# A nanobody against a Dyadobacter plasmid stabilization protein

The starting design is a 113-residue nanobody that lies across the helices and an adjoining strand of its target, a plasmid stabilization protein from an unclassified Dyadobacter. All structures here are computed, and every gain, loss or neutral effect is likewise an estimate, not a measurement.

Target sequence: MVVLFVNRFRKDLKSVPQNVRKKVFDVIQKLEAAESLEKSGLDCRKMEGQKSHEHYYRIRIGDWRIGVEYIHPDVTLLRVLSRGEIYKSFP

Starting nanobody: EVQLVESGGGVVQPGGSLRLSCVASRILSSDHIMAWYRQTPGNQRDWLATIMPDGSQFYADSVKGRFTVSRDNAKNTVYLQMNSLRPEDTALYYCRDFSNNYWGQGTLVTVSS

In silico complex, binder last:
């Protein structure tokens, strides 16, 4: 798939632990190798309470989450936040 | 539009070293996340290394300890130092700007005796 990220995701990365940053780059490799988000082997779920045109998902990395917009074949990395923070701030 | 130009590829013997350069056509922001990839024919591009704006470096297991990524923001340049080269390192090497999702055209590295 095509993996993109926005400025806010880049800013979020500066605030996460170094071991989480490493895992983020491993996730990106898996996303780029996969045919779809569902086939990536990642712990991924659609965010709840969305409108029919909204395509927000989160990918689990331990106690951290990557917030994404998924419109096949594009996966846009929007946020990387702690477990508690993502449900307050994402989308 | 940012253009990325890789250079420094060539033919080397096993155990040899090469230094690749990636020059951006515009001032490379110190805030940009830069990475190196490689591709062999018939395969997808493989991630090799990433350098963060804070200088943090991350490597794929296949190259850790042999390859070093670095950056010189004054020269708008990212480097890949490749040591202890093996025939399986033969590939087209790409630079990527994750901040803009731009790719270079690639530089060819051939490792053969």
């Amino acid at each position: 798939m095509v993996v993109l990220f926005v400025n806010r995701f880049r800013k979020d990365l500066k605030s996460v632990p170094q071991n989480v940053r490493k895992k983020v780059f491993d996730v990106i490799q898996k996303l780029e190798a996969a045919e779809s988000l569902e086939k990536s082997g990642l712990d991924c779920r659609k965010m709840e309470g969305q409108k029919s045109h909204e395509h927000y998902y989160r990918i689990r990395i331990g106690d951290w989450r990557i917030g994404v917009e998924y419109i096949h074949p594009d996966v846009t990395l929007l946020r990387v936040l702690s477990r508690g923070e993502i449900y307050k701030s994402f989308p | 539009e940012v253009q990325l130009v890789e250079s420094g590829g060539g033919v080397v013997q096993p155990g040899g070293s090469l230094r690749l350069s990636c020059v951006a056509s515009r001032i490379l922001s110190s805030d940009h996340i830069m990475a190196w990839y490689r591709q062999t024919p018939g395969n997808q591009r493989d991630w090799l290394a990433t350098i963060m704006p804070d200088g943090s470096q991350f490597y794929a297991d296949s190259v850790k300890g042999r390859f070093t990524v670095s950056r010189d923001n004054a020269k708008n340049t990212v480097y890949l130092q490749m040591n202890s080269l093996r025939p399986e390192d033969t590939a087209l090497y790409y630079c990527r700007d994750f901040s803009n999702n731009y790719w270079g055209q690639g530089t060819l590295v051939t490792v053969s005796s």

Numbering is sequential along each chain, not by an antibody scheme. Nanobody Ile33, Trp47, Thr50, Met52 and Phe58 surround target Phe25, while Phe98 in CDR3 rests against target Phe5 and Ile28. Salt bridges join nanobody Asp31, Asp54 and Arg96 to target Arg10, Arg21 and Glu32, respectively. Each mutant is built on the running best, initially this design, and is compared with it.

## The CDR loops across the target face

Phe58 to Tyr with Asn101 to Glu, when placed in the starting design, leaves predicted binding about where it was. Tyr58 in CDR2 keeps the old ring's contacts with target Arg21, Lys22 and Phe25 and adds Gln18. Position 101 in CDR3 still touches target Leu4, while nanobody Asp31 loses its salt bridge. Neither mutation is kept.

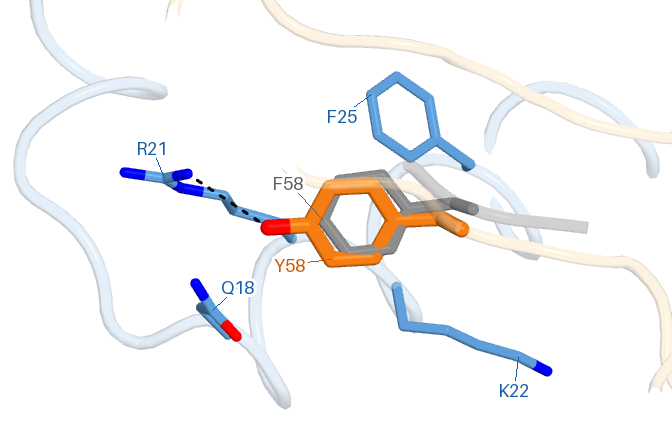
Phe58 to Tyr beside target Gln18, Arg21, Lys22 and Phe25, with the old side chain gray, the new one orange and target residues blue. In every panel, a dashed line is a polar contact in that particular model; only those that persist from model to model count as bonds in the text.

Changing Ile33 to Leu, Ser56 to Arg and Tyr59 to Trp greatly hurts predicted binding, and no reliable complex emerges. Ile33 in CDR1 had touched target Phe5, Arg10 and Phe25, whereas Tyr59 only grazed target Lys22. Ser56 had hydrogen-bonded to target Gln18 and Arg21, so an arginine there may meet a like charge.

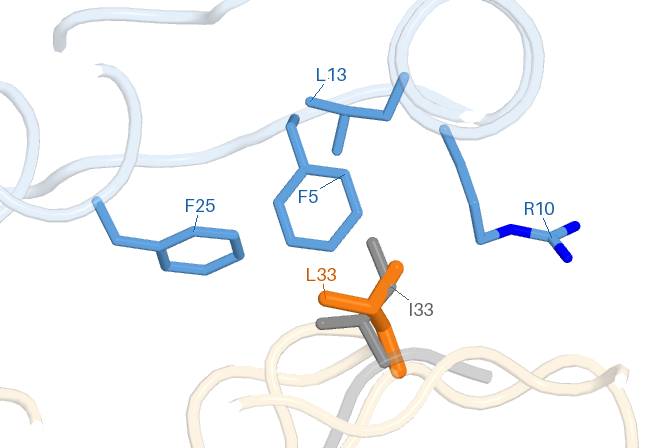
Ile33 to Leu near target Phe5, Arg10, Leu13 and Phe25.

Once Ser99 to Asp and Asn100 to Tyr are introduced, the nanobody becomes a tighter binder in the prediction. Ser99 only brushed target Phe5, but Asp99 lies against target Arg10 and forms a salt bridge with it. Position 100 has no lasting contact before or after, so the charge pair is the likelier cause, though it is not tested alone. Both CDR3 mutations enter the running best.

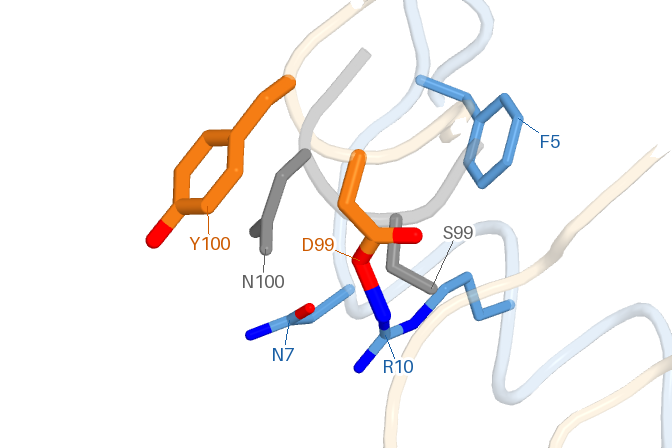
Ser99 to Asp and Asn100 to Tyr, with target Phe5, Asn7 and Arg10.

## Position 58 and the target helix

Phe58 to Leu raises predicted affinity. Leucine retains the contacts with target Gln18, Arg21 and Phe25 and gives up Lys22, while the backbone of neighboring nanobody Gln57 gains a hydrogen bond to target Gln18. The smaller side chain may let CDR2 settle closer to the helix. Leu58 is carried forward.

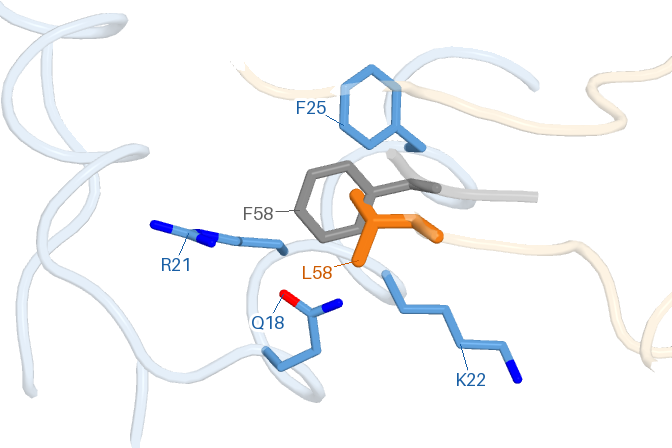
Phe58 to Leu beside target Gln18, Arg21, Lys22 and Phe25.

Leu58 to Tyr with Phe98 to Tyr shifts predicted binding unfavorably. Tyr58 reaches target Lys22 and hydrogen-bonds to Arg21. Tyr98 gains a backbone bond to target Arg10 but loses target Ile28. Elsewhere, the nanobody's Gln57 backbone bond disappears, as do the links from its Asp46 and Asp61 to target Gln29 and Lys22. New hydrogen bonds at the mutated sites need not mean a better interface.

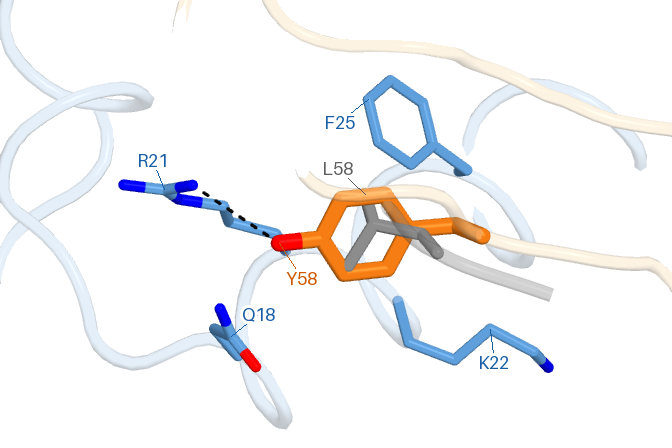
Leu58 to Tyr beside target Gln18, Arg21, Lys22 and Phe25.

The combination of Leu58 to Phe, Phe98 to Tyr and Asp99 to Ser hurts computed binding. With a ring back at 58, target Lys22 is contacted and the Gln57 bond is again missing. Tyr98 loses target Ile28, and Ser99 offers target Arg10 a neutral hydrogen bond in place of a salt bridge. Any of these could contribute.

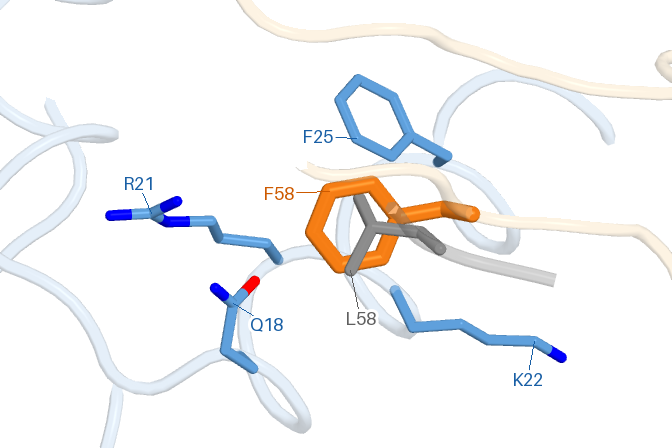
Leu58 to Phe beside target Gln18, Arg21, Lys22 and Phe25.

## Charge pairs and hydrophobic contacts

With Asp54 to Met, Phe98 to Tyr and Asp99 to Glu, the nanobody becomes a far weaker predicted binder, with no dependable placement on the target. Glutamate preserves the charge that faced target Arg10, and tyrosine preserves a ring. Methionine, however, cannot replace the salt bridge from CDR2 to target Arg21.

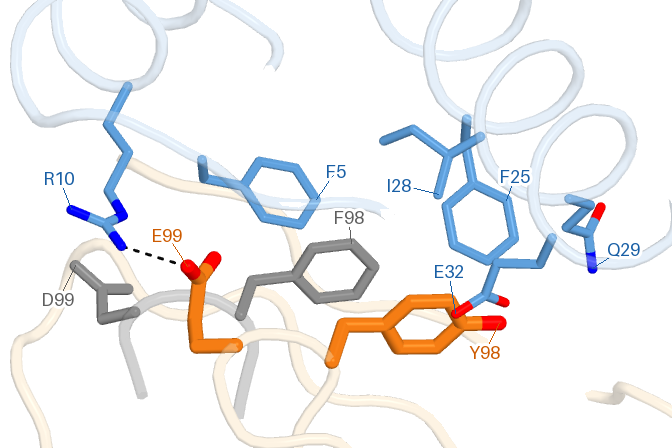
Phe98 to Tyr and Asp99 to Glu, with target Phe5, Arg10, Phe25, Ile28, Gln29 and Glu32.

Gln57 to Lys with Phe98 to Glu sharply lowers predicted affinity and leaves the binding geometry unresolved. Gln57 bonded to target Gln18 through its backbone, which lysine also has. The stronger suspect is Glu98, a charge where a ring had nestled among target Phe5, Phe25 and Ile28.

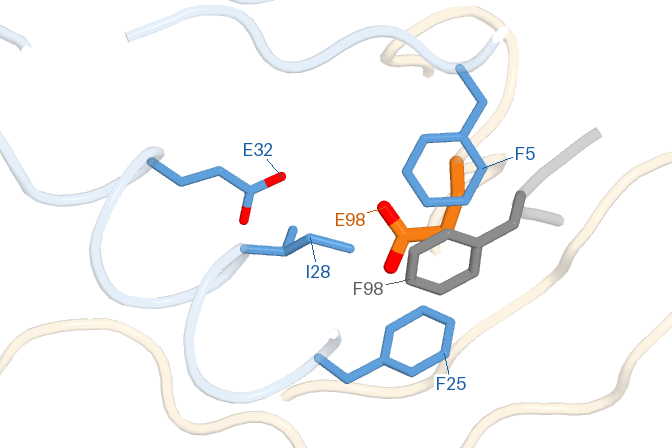
Phe98 to Glu near target Phe5, Phe25, Ile28 and Glu32.

Placed in the running best, Asp54 to Leu and Asp99 to Glu shift predicted binding strongly for the worse. Glu99 maintains the salt bridge to target Arg10. Leu54 loses the one to target Arg21 and merely skims Lys14, which points to position 54 as the main cost.

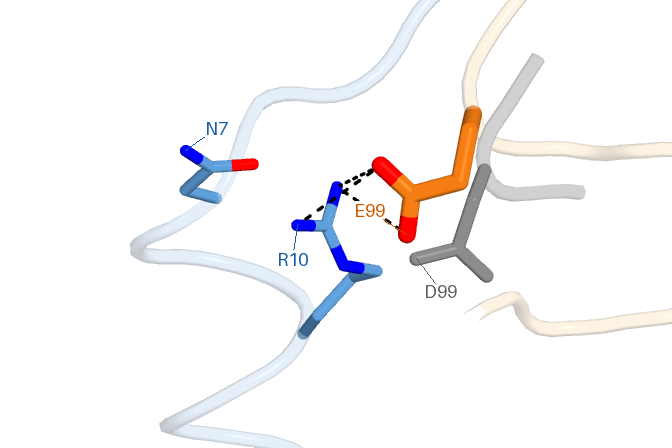
Asp99 to Glu with target Asn7 and Arg10.

The Ile33 to Leu change, now made alone, hurts predicted binding. Isoleucine sits against target Phe25, whereas leucine makes only glancing contact with Arg10, Leu13 and Phe25. The two are isomers, so shape appears to matter here as well as hydrophobicity.

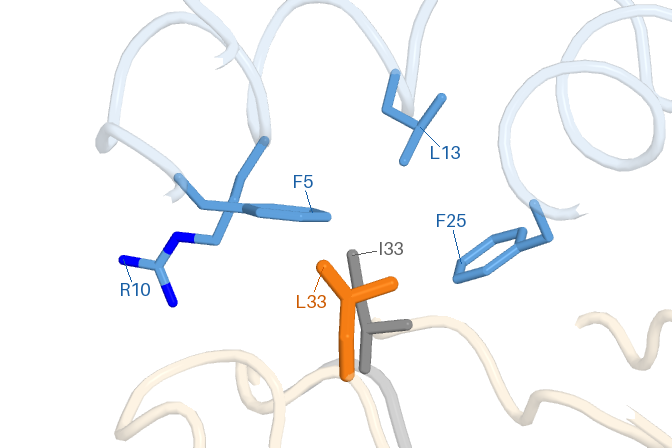
Ile33 to Leu near target Phe5, Arg10, Leu13 and Phe25.

Once Met52 to Val and Phe98 to Asn are introduced, the nanobody is expected to bind far more weakly, and its position is uncertain. Met52 in CDR2 had spanned target Leu13, Lys14 and Arg21, probably beyond valine's reach. Small, polar asparagine seems a poor substitute for the ring against target Phe5, Phe25 and Ile28.

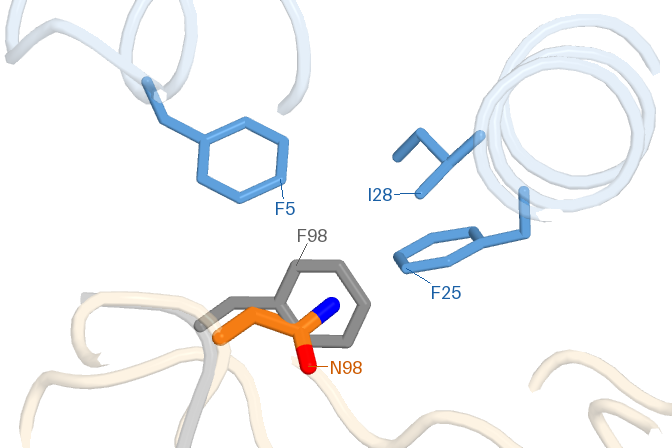
Phe98 to Asn, laid onto the earlier design's pose, with target Phe5, Phe25 and Ile28.

Asp54 to Trp with Phe98 to Tyr greatly lowers computed affinity. Trp54 trades the salt bridge to target Arg21 for contact with Leu13 and Lys14, and Tyr98 again loses target Ile28. The drop exceeds those of the Tyr98 mutants that keep Asp54, suggesting that bulk cannot stand in for this charge.

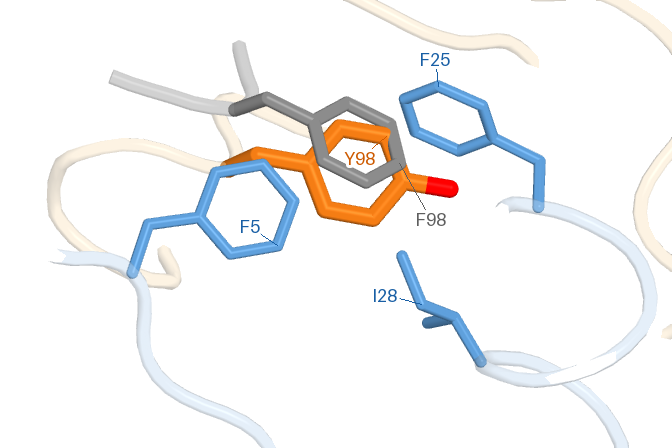
Phe98 to Tyr with target Phe5, Phe25 and Ile28.

## CDR1 and the basic surface

Asp31 to Phe, Ile33 to Pro and Tyr59 to Gly together shift predicted binding very unfavorably, yielding no trustworthy complex. Asp31 had only lightly touched target Arg10 and Lys14, and Tyr59 target Lys22, while Ile33 met target Phe25. Proline and glycine both alter backbone preferences, so distorted loops are a possible cause.

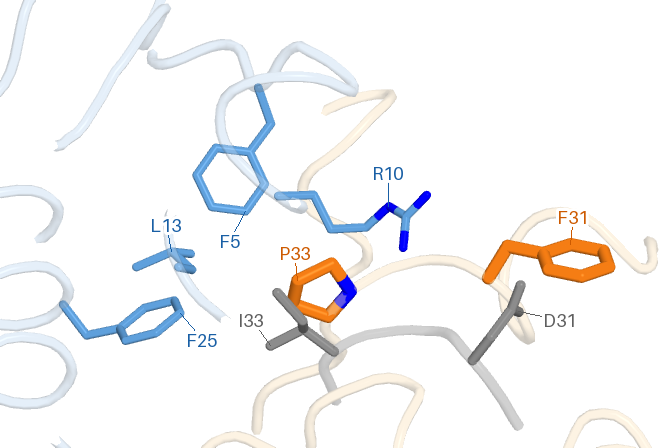
Ile33 to Pro and Asp31 to Phe near target Phe5, Arg10, Leu13 and Phe25.

Changing Asp54 to Lys and Asp99 to Arg badly hurts predicted binding. Lys54 finds no stable partner where aspartate paired with target Arg21, and Arg99 sits close to the like charge of target Arg10. Reversing these charges removes attraction and probably adds repulsion.

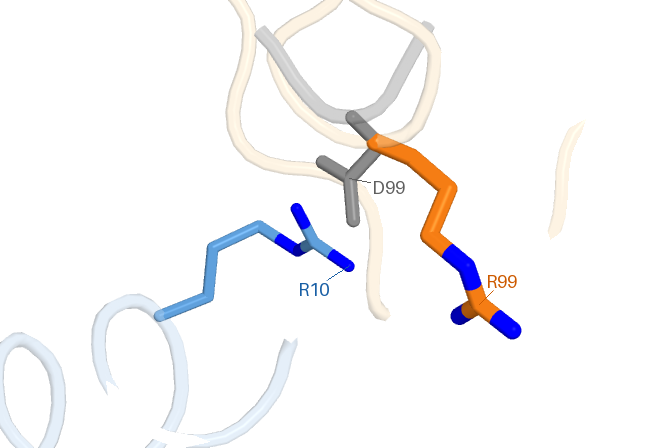
Asp99 to Arg beside target Arg10.

With Ile33 to Thr, Ser56 to Lys and Leu58 to Val, the nanobody becomes a much weaker binder in the model. Thr33 hardly reaches target Phe25, and Val58 loses both Phe25 and Gln18, keeping Arg21 and adding Lys22. Lys56, like the serine, only grazes target Gln18 and Arg21. Thinner coverage of Phe25 plausibly contributes.

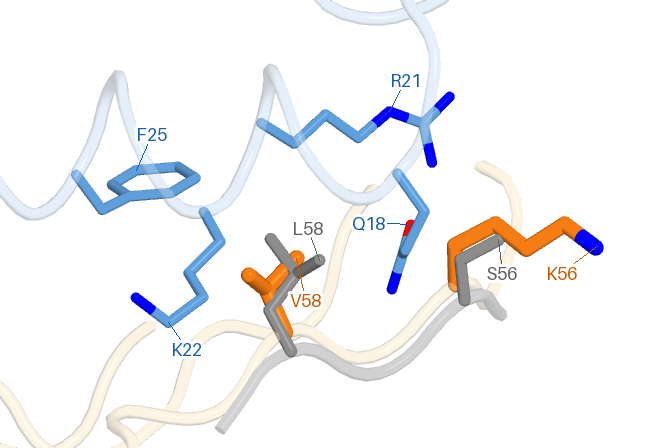
Leu58 to Val and Ser56 to Lys beside target Gln18, Arg21, Lys22 and Phe25.

## CDR3 and the target strand

Thr50 to His, Arg96 to Tyr and Asp99 to Ala steeply lower predicted affinity, and no convincing arrangement is found. The new residues at 96 and 99 cannot form the salt bridges to target Glu32 and Arg10. Histidine may also crowd target Phe25, which Thr50 had touched.

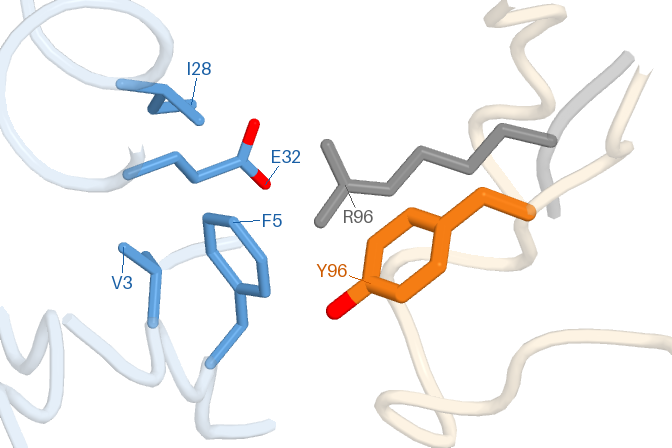
Arg96 to Tyr near target Val3, Phe5, Ile28 and Glu32.

Leu58 to Gly with Asn101 to Leu moves predicted binding far in the unfavorable direction, without a credible docked structure. Glycine removes the side chain that covered target Gln18, Arg21 and Phe25. Leucine lacks the amide with which Asn101 could hydrogen-bond to the backbone of target Val3.

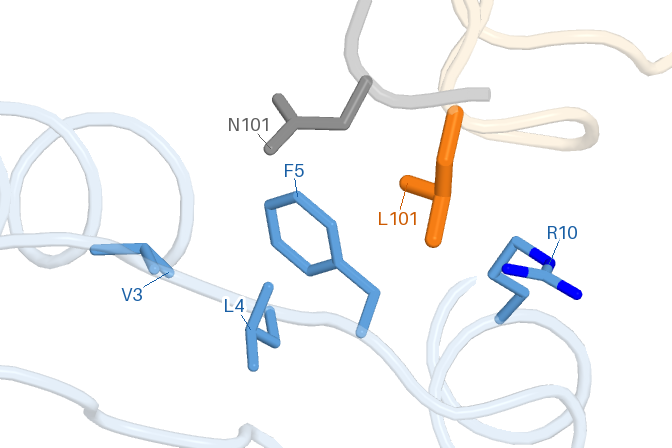
Asn101 to Leu near target Val3, Leu4, Phe5 and Arg10.

The combination of Leu28 to Ile, Tyr59 to Phe and Phe98 to Trp helps predicted binding. Trp98 keeps target Phe5, Phe25 and Ile28, extends to Val3 and adds a backbone hydrogen bond to Arg10. Nanobody position 28 stays clear of the target, and 59 still only brushes target Lys22. The larger ring is thus the likeliest contributor, though it is not isolated. All three mutations are kept.

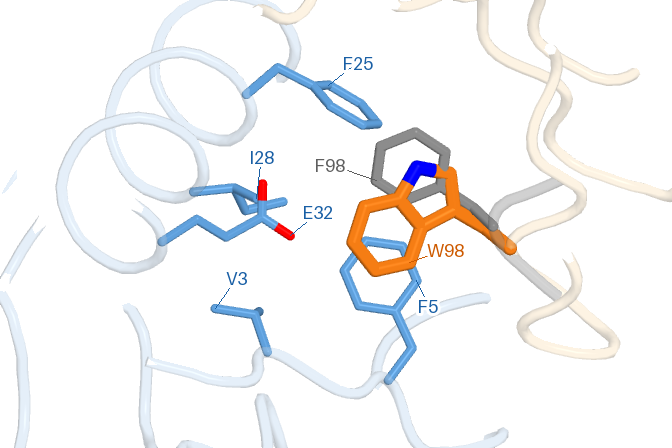
Phe98 to Trp with target Val3, Phe5, Phe25, Ile28 and Glu32.

## The complete interface

This mutant is the overall best, predicted to bind far better than the start through a confidently modelled interface. It carries Ile28, Leu58, Phe59, Trp98, Asp99 and Tyr100.

Final nanobody: EVQLVESGGGVVQPGGSLRLSCVASRIISSDHIMAWYRQTPGNQRDWLATIMPDGSQLFADSVKGRFTVSRDNAKNTVYLQMNSLRPEDTALYYCRDWDYNYWGQGTLVTVSS

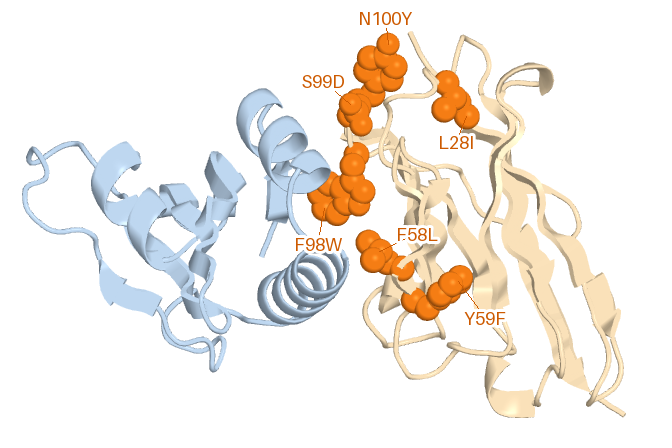
The whole final complex, with the target pale blue, the nanobody pale orange and side chains that differ from the start as orange spheres.

The predictions favor a binder that covers the target's hydrophobic patch and complements the charges around it. Nanobody position 98 suits a large, mostly nonpolar ring, such as tryptophan, against target Val3, Phe5, Phe25 and Ile28. Leucine at 58 fits the helix better than phenylalanine, and isoleucine is preferred to leucine at 33. Trp47, Thr50 and Met52 complete the packing.

Around this patch, the favored designs pair Asp54 with target Arg21, Asp99 with target Arg10, and Arg96 with target Glu32. Every mutant lacking Asp54 fares far worse, although each also carries another mutation. With the same caveat, the predictions argue against positive charges at 54, 56 or 99, against tyrosine, glutamate or asparagine at 98, and against shrinking the side chains at 33, 52 or 58 below their final size.